Interviewer: What is the target, and where does the binder sit?

Designer: It is a Pcc1-like subunit of the KEOPS complex from Methanosarcinales, or possibly one domain of it. The site spans a strand and a neighbouring helix. Our 73-residue minibinder pairs its third strand with the former and lays its first helix against the latter. All structures and outcomes here are computed predictions, not measurements.

Interviewer: The target sequence is: MKMYCTIEFREVENPEIAEIVAKSLSPDNLRNIETNIDTDNISIRISTEKITSLIATVDDYLMNAKIAEDILRDIKNK

The starting binder is: RRLLPVPRRIRRAFRRIARRISRKLRRYSPGSSVAIDAIYIDEEGRYVLELRSNGSFDFRMTVDEEELLEDEQ

Structure prediction before any mutation:
């Protein structure tokens, strides 16, 4: 694997987004995604062999991250 | 602070990649913007692209030079 993309979350009040997104992706896609969750730091590392694969994986991740954000916002607005 | 110079061909490829990611980000989060925050060479000699967004996350991408050249066309 020759390419890496790291996505760092800046909102500390929603640390569960990365974990929820990782659980939402199919197992076949999860082999290329590693999640590191610290107390104040969330990062997702995506590894691919080609740039086109990297962009496609980032696209899927962002879509699932938006869904997770919407769900978390609904839970907190009670 | 001074960054090591990155060849013009690499900067051009990174600009193309950043544009593609920005288009995808705006599709799922309208109103989002993405800008190139840094382009540099890390300690292992790999080219790094860092993107900053006005959303909830930032991007950092590391690629080998040979992969960038193959995607030039």
């Amino acid at each position: 694997m020759k390419m890496y993309c790291t996505i760092e979350f800046r909102e500390v009040e929603n640390p569960e987004i990365a974990e929820i997104v990782a659980k939402s992706l199919s197992p076949d896609n999860l082999r290329n995604i590693e999640t590191n969750i610290d107390t104040d730091n969330i990062s997702i590392r995506i590894s691919t062999e080609k740039i086109t694969s990297l962009i496609a994986t980032v696209d899927d991740y962002l879509m699932n991250a938006k869904i997770a954000e919407d769900i978390l916002r609904d839970i907190k607005n009670k | 602070r001074r960054l090591l110079p990155v060849p013009r061909r690499i900067r051009r490829a990174f600009r193309r990649i950043a544009r593609r990611i920005s288009r995808k980000l705006r599709r799922y989060s309208p109103g989002s913007s993405v800008a190139i925050d840094a382009i540099y060479i890390d300690e292992e000699g790999r080219y790094v692209l860092e993107l900053r967004s006005n959303g909830s996350f930032d991007f950092r991408m590391t690629v080998d030079e040979e992969e960038l050249l193959e995607d030039e066309q």

Each design is compared with the running best, initially this one. What happens to binding with tryptophan in place of the binder's Ser29?

Designer: Predicted binding improves greatly. Ser29, in the loop after the first helix, has no lasting contact. Tryptophan lies against target Leu62, Ala65 and Lys66 and hydrogen-bonds to Glu69, so its broad ring probably covers helix surface that serine cannot reach. Binder Arg27 also gains a salt bridge to target Asp59. Trp29 is kept.

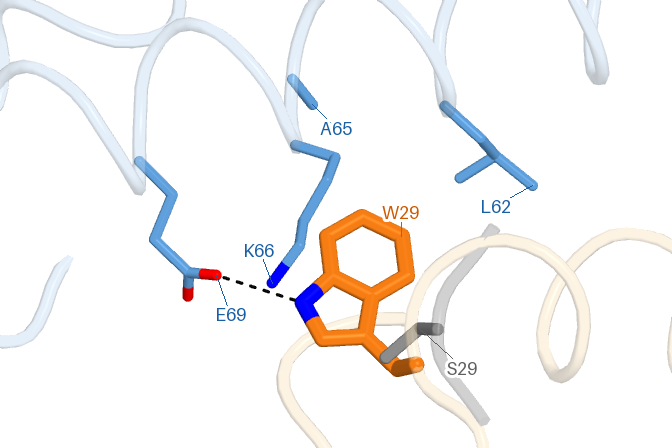
Tryptophan (orange) in place of Ser29 (gray), with target Leu62, Ala65, Lys66 and Glu69 in blue. Here and below, any dashes link polar atoms that lie close in one sampled model; the text counts only contacts that most of the models share.

Interviewer: With isoleucine in place of binder Phe57, is binding increased, decreased or unchanged?

Designer: Increased, in the prediction. On the third strand, phenylalanine touches target Ile7, Phe9 and Leu62, and isoleucine only Phe9, though binder Ser56 gains contact with target Arg10. A beta-branched side chain may suit this strand better. Ile57 carries forward.

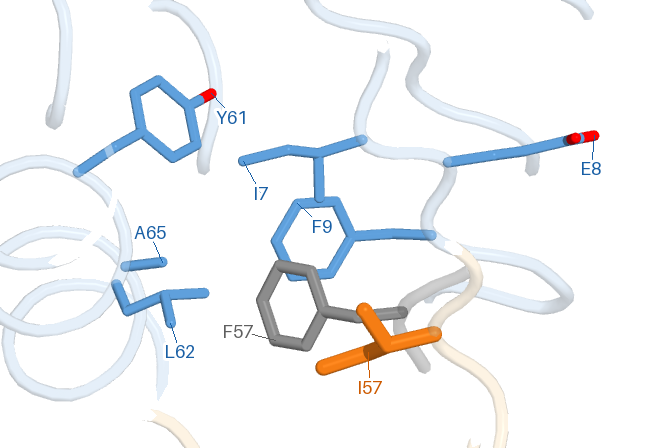
Isoleucine in place of Phe57, with target Ile7, Phe9 and Leu62.

Interviewer: True or false: proline in place of Asp58, with isoleucine in place of Glu65, weakens the binder.

Designer: True, it is predicted to weaken. Binder Asp58 pairs its backbone with target Glu8 and forms a salt bridge with Arg10. Proline has neither an amide hydrogen nor a charge, which may explain why the pose shifts and the strands pair differently. In the binder's second helix, Ile65 reaches target Met1 and Met3, where glutamate had no stable partner. Neither change is kept.

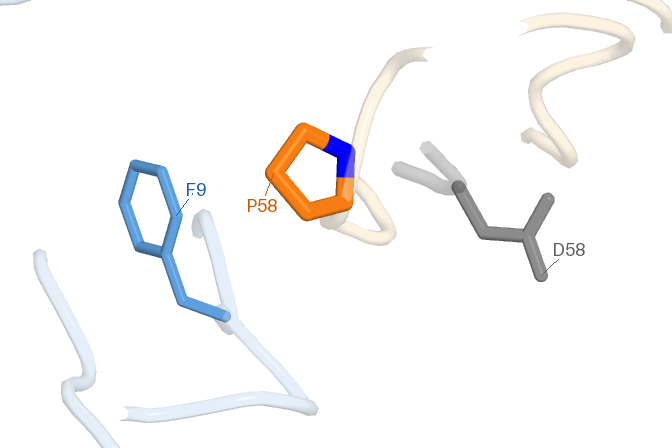
Proline in place of Asp58 beside target Phe9, with the old binder laid onto the new pose.

Interviewer: What does leucine in place of binder Ile21 do?

Designer: Binding probably stays level. This first-helix position goes from grazing target Ile55 to resting on Val58, while binder Leu25 loses target Leu62. The gains and losses may cancel, and Ile21 stays.

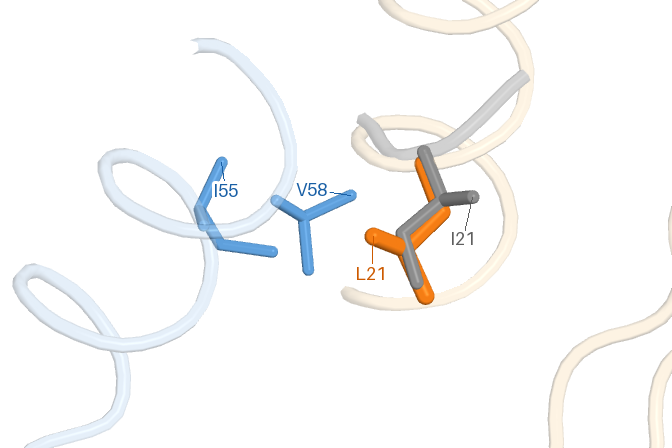
Leucine in place of Ile21, with target Ile55 and Val58.

Interviewer: How would you classify lysine in place of binder Thr62?

Designer: Predicted binding is essentially unchanged. Both residues pair with target Tyr4 through the backbone, a strand interaction that depends little on the side chain. The running best keeps Thr62.

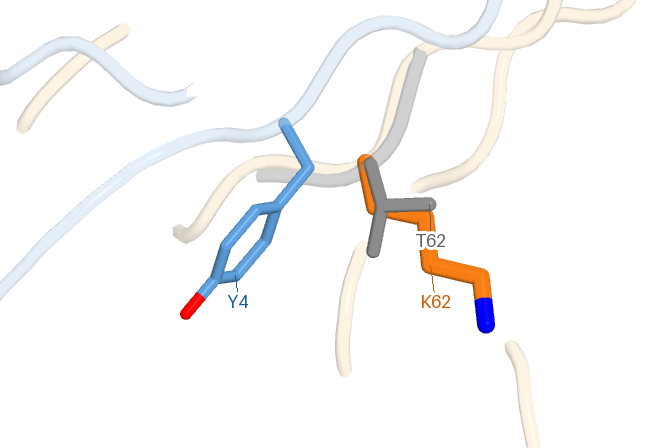
Lysine in place of Thr62, with target Tyr4.

Interviewer: True or false: phenylalanine in place of Glu65 makes the binder weaker.

Designer: True, by the prediction. The ring meets target Met3, whereas glutamate has no persistent contact. That does not explain the decline, but it shows that an added hydrophobic contact need not help. Glu65 remains.

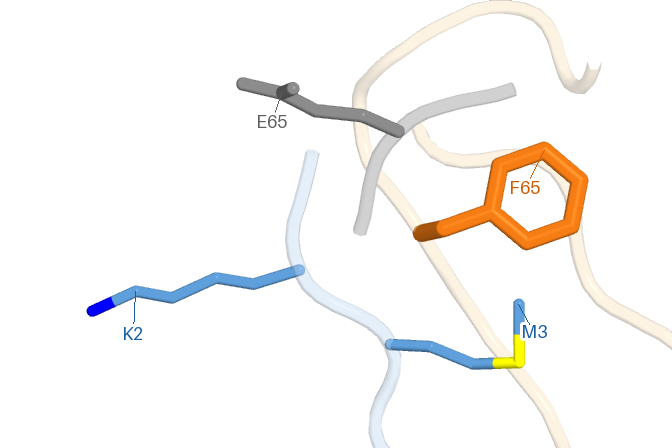
Phenylalanine in place of Glu65 near target Lys2 and Met3, with the old binder laid onto the new pose.

Interviewer: What happens when the binder carries methionine in place of Tyr28 and glutamine in place of Arg60?

Designer: Predicted binding deteriorates sharply. From the first helix, Tyr28 hydrogen-bonds to target Asp59 and lies against it, Leu62, Met63 and Lys66. Methionine retains only Met63 and Lys66, and binder Arg20 replaces Lys24 in a salt bridge to target Asp59. Gln60 preserves the backbone pairing with target Thr6. Losing tyrosine's ring and hydroxyl seems the likelier cause, though it is not isolated. Both changes are dropped.

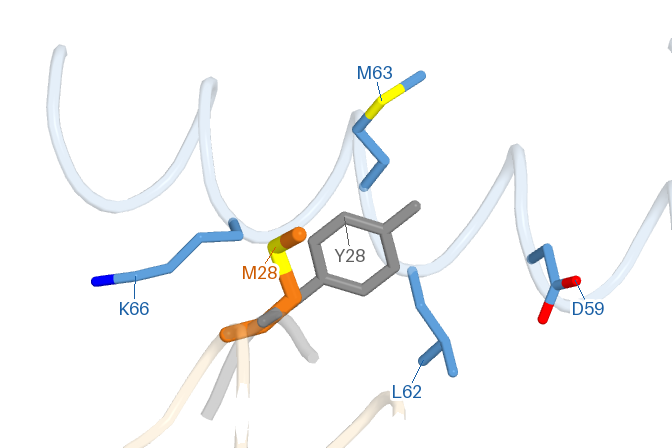
Methionine in place of Tyr28, with target Asp59, Leu62, Met63 and Lys66.

Interviewer: Classify binding with alanine in place of binder Gly55 and phenylalanine in place of Met61.

Designer: Increased, as modelled. On the third strand, Met61 touches target Leu54, and phenylalanine adds Cys5. In the loop before that strand, Gly55 brushes target Arg10, while alanine has no regular contact. Fuller packing or a stiffer loop could be responsible. Both changes enter the running best.

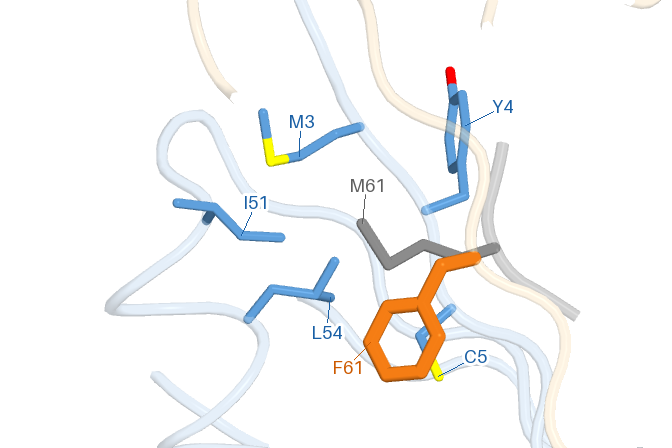
Phenylalanine in place of Met61, with target Met3, Cys5, Ile51 and Leu54.

Interviewer: True or false: leucine in place of Asp58 and phenylalanine in place of Arg60 weaken the binder.

Designer: True, weaker binding is expected. Backbone pairing with target Glu8 and Thr6 survives, and Phe60 leans on Thr6 as arginine does. Leu58, however, merely rests against target Glu8 and Arg10, without aspartate's salt bridge to the latter. The missing charge is a plausible cause, although either change could contribute. Neither is kept.

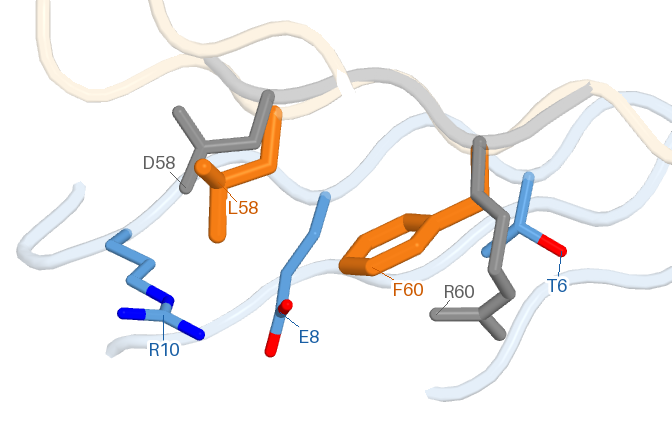
Leucine in place of Asp58 and phenylalanine in place of Arg60, with target Thr6, Glu8 and Arg10.

Interviewer: What happens with just leucine in place of binder Arg60?

Designer: Binding probably holds level. Packing against target Thr6 goes, but the backbone hydrogen bond to it persists, suggesting that the backbone matters most here. Arg60 stays.

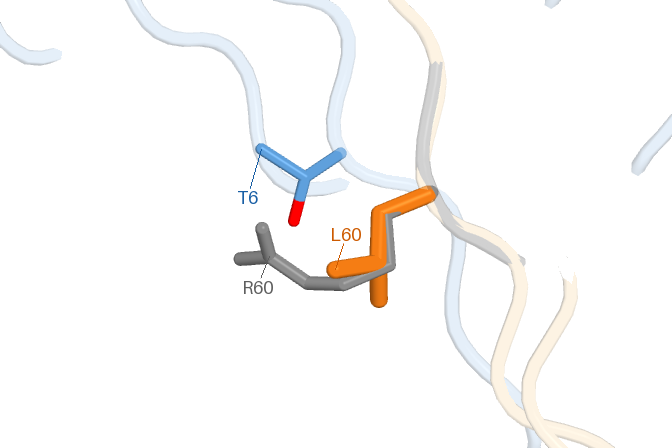
Leucine in place of Arg60, with target Thr6.

Interviewer: Increased, decreased or unchanged: proline in place of binder Ser56, with alanine in place of Val63?

Designer: About unchanged, the prediction says. At opposite ends of the third strand, proline keeps serine's backbone bond and packing with target Arg10, and alanine, like valine, touches target Met3. The strand's ends appear tolerant. The running best stands.

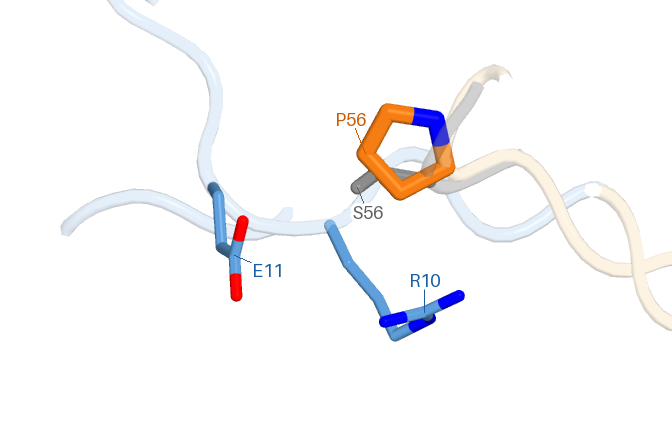
Proline in place of Ser56, with target Arg10 and Glu11.

Interviewer: True or false: glutamine in place of Ser56, with histidine in place of Arg60, weakens the binder.

Designer: False; its computed binding barely shifts. Gln56 adds a hydrogen bond to target Arg10, and His60 gives up packing against target Thr6. Both maintain their backbone pairing, which may be what counts. Neither carries forward.

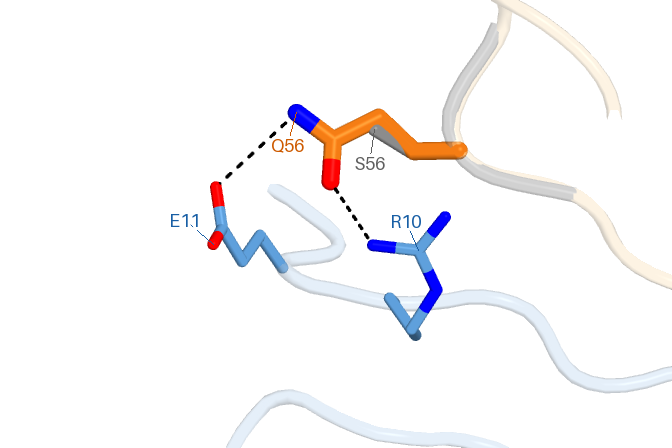
Glutamine in place of Ser56, with target Arg10 and Glu11.

Interviewer: What follows from valine in place of binder Phe59 and methionine in place of Phe61?

Designer: Binding probably deteriorates. Phe59 reaches both Ile7 on the target's strand and Val58 and Leu62 on its helix, while valine reaches only Ile7. Met61 retains the contacts with target Cys5 and Leu54. I suspect valine leaves a hydrophobic space underfilled, though the changes come together. The design is set aside.

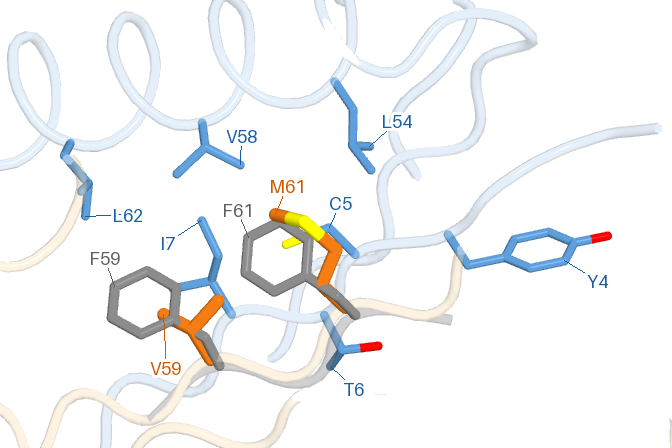
Valine in place of Phe59 and methionine in place of Phe61, with target Cys5, Ile7, Leu54, Val58 and Leu62.

Interviewer: Classify binding with arginine in place of binder Tyr28 and glutamate in place of Phe59.

Designer: Greatly decreased, as predicted. No reliable placement of the binder emerges, so I cannot describe new contacts. Both original rings touch target Leu62 and nearby hydrophobic residues, where burying charges would probably be costly. The rings stay.

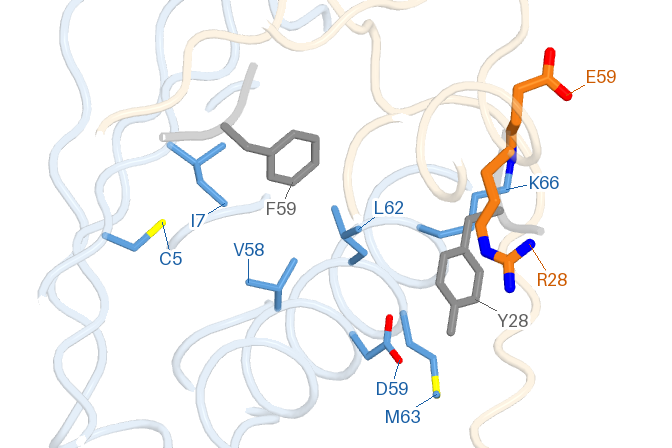
Arginine in place of Tyr28 and glutamate in place of Phe59, with target Ile7, Asp59, Leu62 and Met63.

Interviewer: True or false: arginine in place of Lys24 gives a weaker binder.

Designer: False; predicted binding hardly moves. This first-helix position still touches target Asp59 but loses its salt bridge, so that particular bridge seems dispensable. Lys24 is retained.

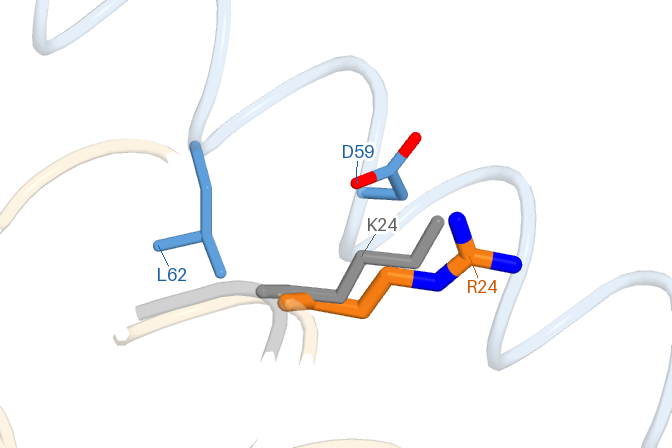
Arginine in place of Lys24, with target Asp59 and Leu62.

Interviewer: What happens with leucine in place of binder Ile17 and methionine in place of Phe61?

Designer: Binding probably improves. In the first helix, Ile17 touches target Ile51, and leucine extends to Ile55 too. Met61 holds target Cys5 and Leu54, as phenylalanine does. Binder Leu25, Tyr28 and Trp29 gain contacts along the target helix, although Phe59 loses target Val58. The helices may sit together better, but neither change can take sole credit. Both are kept.

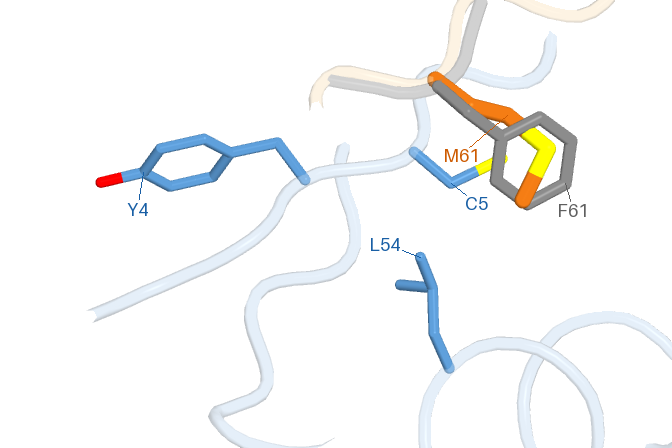
Methionine in place of Phe61, with target Tyr4, Cys5 and Leu54.

Interviewer: How do you classify phenylalanine in place of both Ile57 and Met61 in the binder?

Designer: Modelled binding is decreased. Phe57 adds target Ile7 and Ala65 to Phe9, and Phe61 adds target Val58 to Cys5 and Leu54. Meanwhile, binder Tyr28 and Ser56 lose packing against target Asp59 and Arg10, respectively. Extra bulk may disturb the fit nearby, consistent with the earlier preference for Ile57. Neither change stays.

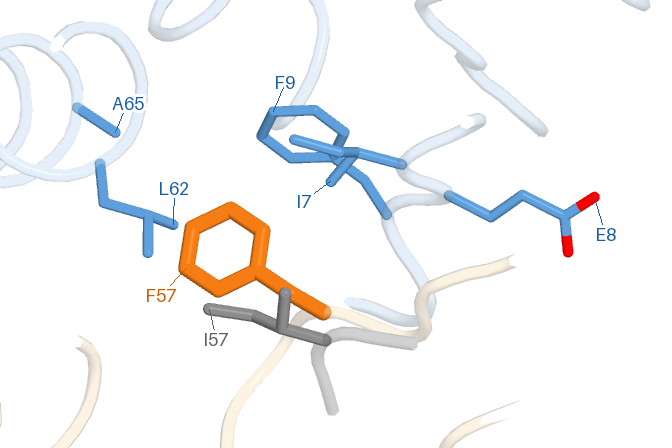
Phenylalanine in place of Ile57, with target Ile7, Phe9 and Ala65.

Interviewer: True or false: tryptophan in place of Tyr28, with alanine in place of Phe59, weakens the binder.

Designer: True, it is predicted to become far weaker. Trp28 keeps the hydrogen bond to target Asp59 and touches Leu62 and Met63, but loses packing with Asp59 and Lys66. Ala59 only skims target Thr6 and Ile7, where phenylalanine sits against Ile7 and Leu62. A cavity there is a likely contributor, though both changes may hurt. Both are discarded.

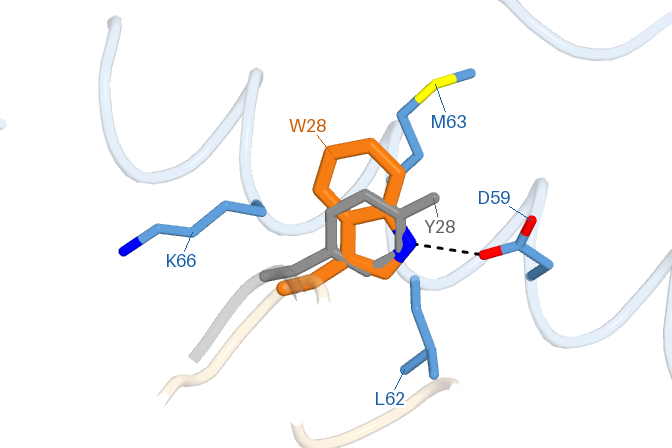
Tryptophan in place of Tyr28, with target Asp59, Leu62, Met63 and Lys66.

Interviewer: Which design ranks highest overall?

Designer: The one with leucine in place of Ile17, tryptophan in place of Ser29, alanine in place of Gly55 and isoleucine in place of Phe57. It is predicted to bind far better than the start, with a confidently modelled interface.

Its sequence is: RRLLPVPRRIRRAFRRLARRISRKLRRYWPGSSVAIDAIYIDEEGRYVLELRSNASIDFRMTVDEEELLEDEQ

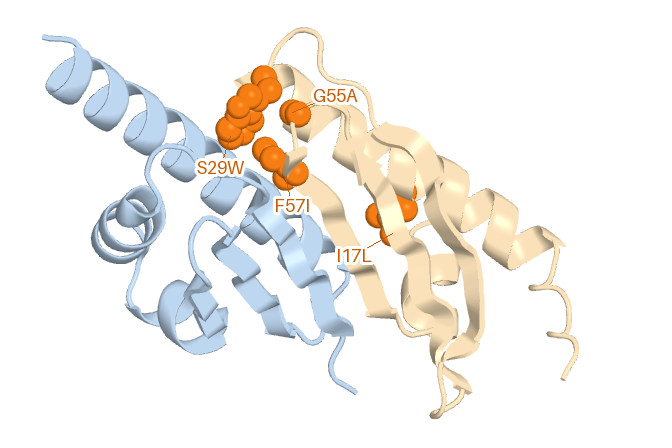
The whole final complex, with the target pale blue, the binder pale orange and side chains that differ from the start as orange spheres.

Interviewer: So what does this target want from a binder?

Designer: The predictions favor a strand whose backbone, at binder positions 56, 58, 60 and 62, pairs with target Arg10, Glu8, Thr6 and Tyr4. Side chains can vary at 56, 60 and 62, while aspartate seems preferable at 58, near target Arg10. On the binder strand's other face, they favor isoleucine over phenylalanine at 57, a large hydrophobic ring at 59, and methionine or, depending on context, phenylalanine at 61.

Against the target helix, they favor tryptophan at binder position 29, the clearest single gain, tyrosine at 28 to reach target Asp59, and an aliphatic residue at 17 beside target Ile51 and Ile55.

In the binder, they discourage proline at 58, small or charged residues at 59, replacing Tyr28, and bulky hydrophobic residues at 65. The evidence for positions 17, 28, 58, 59 and 61 comes only from paired changes, so those preferences are less certain.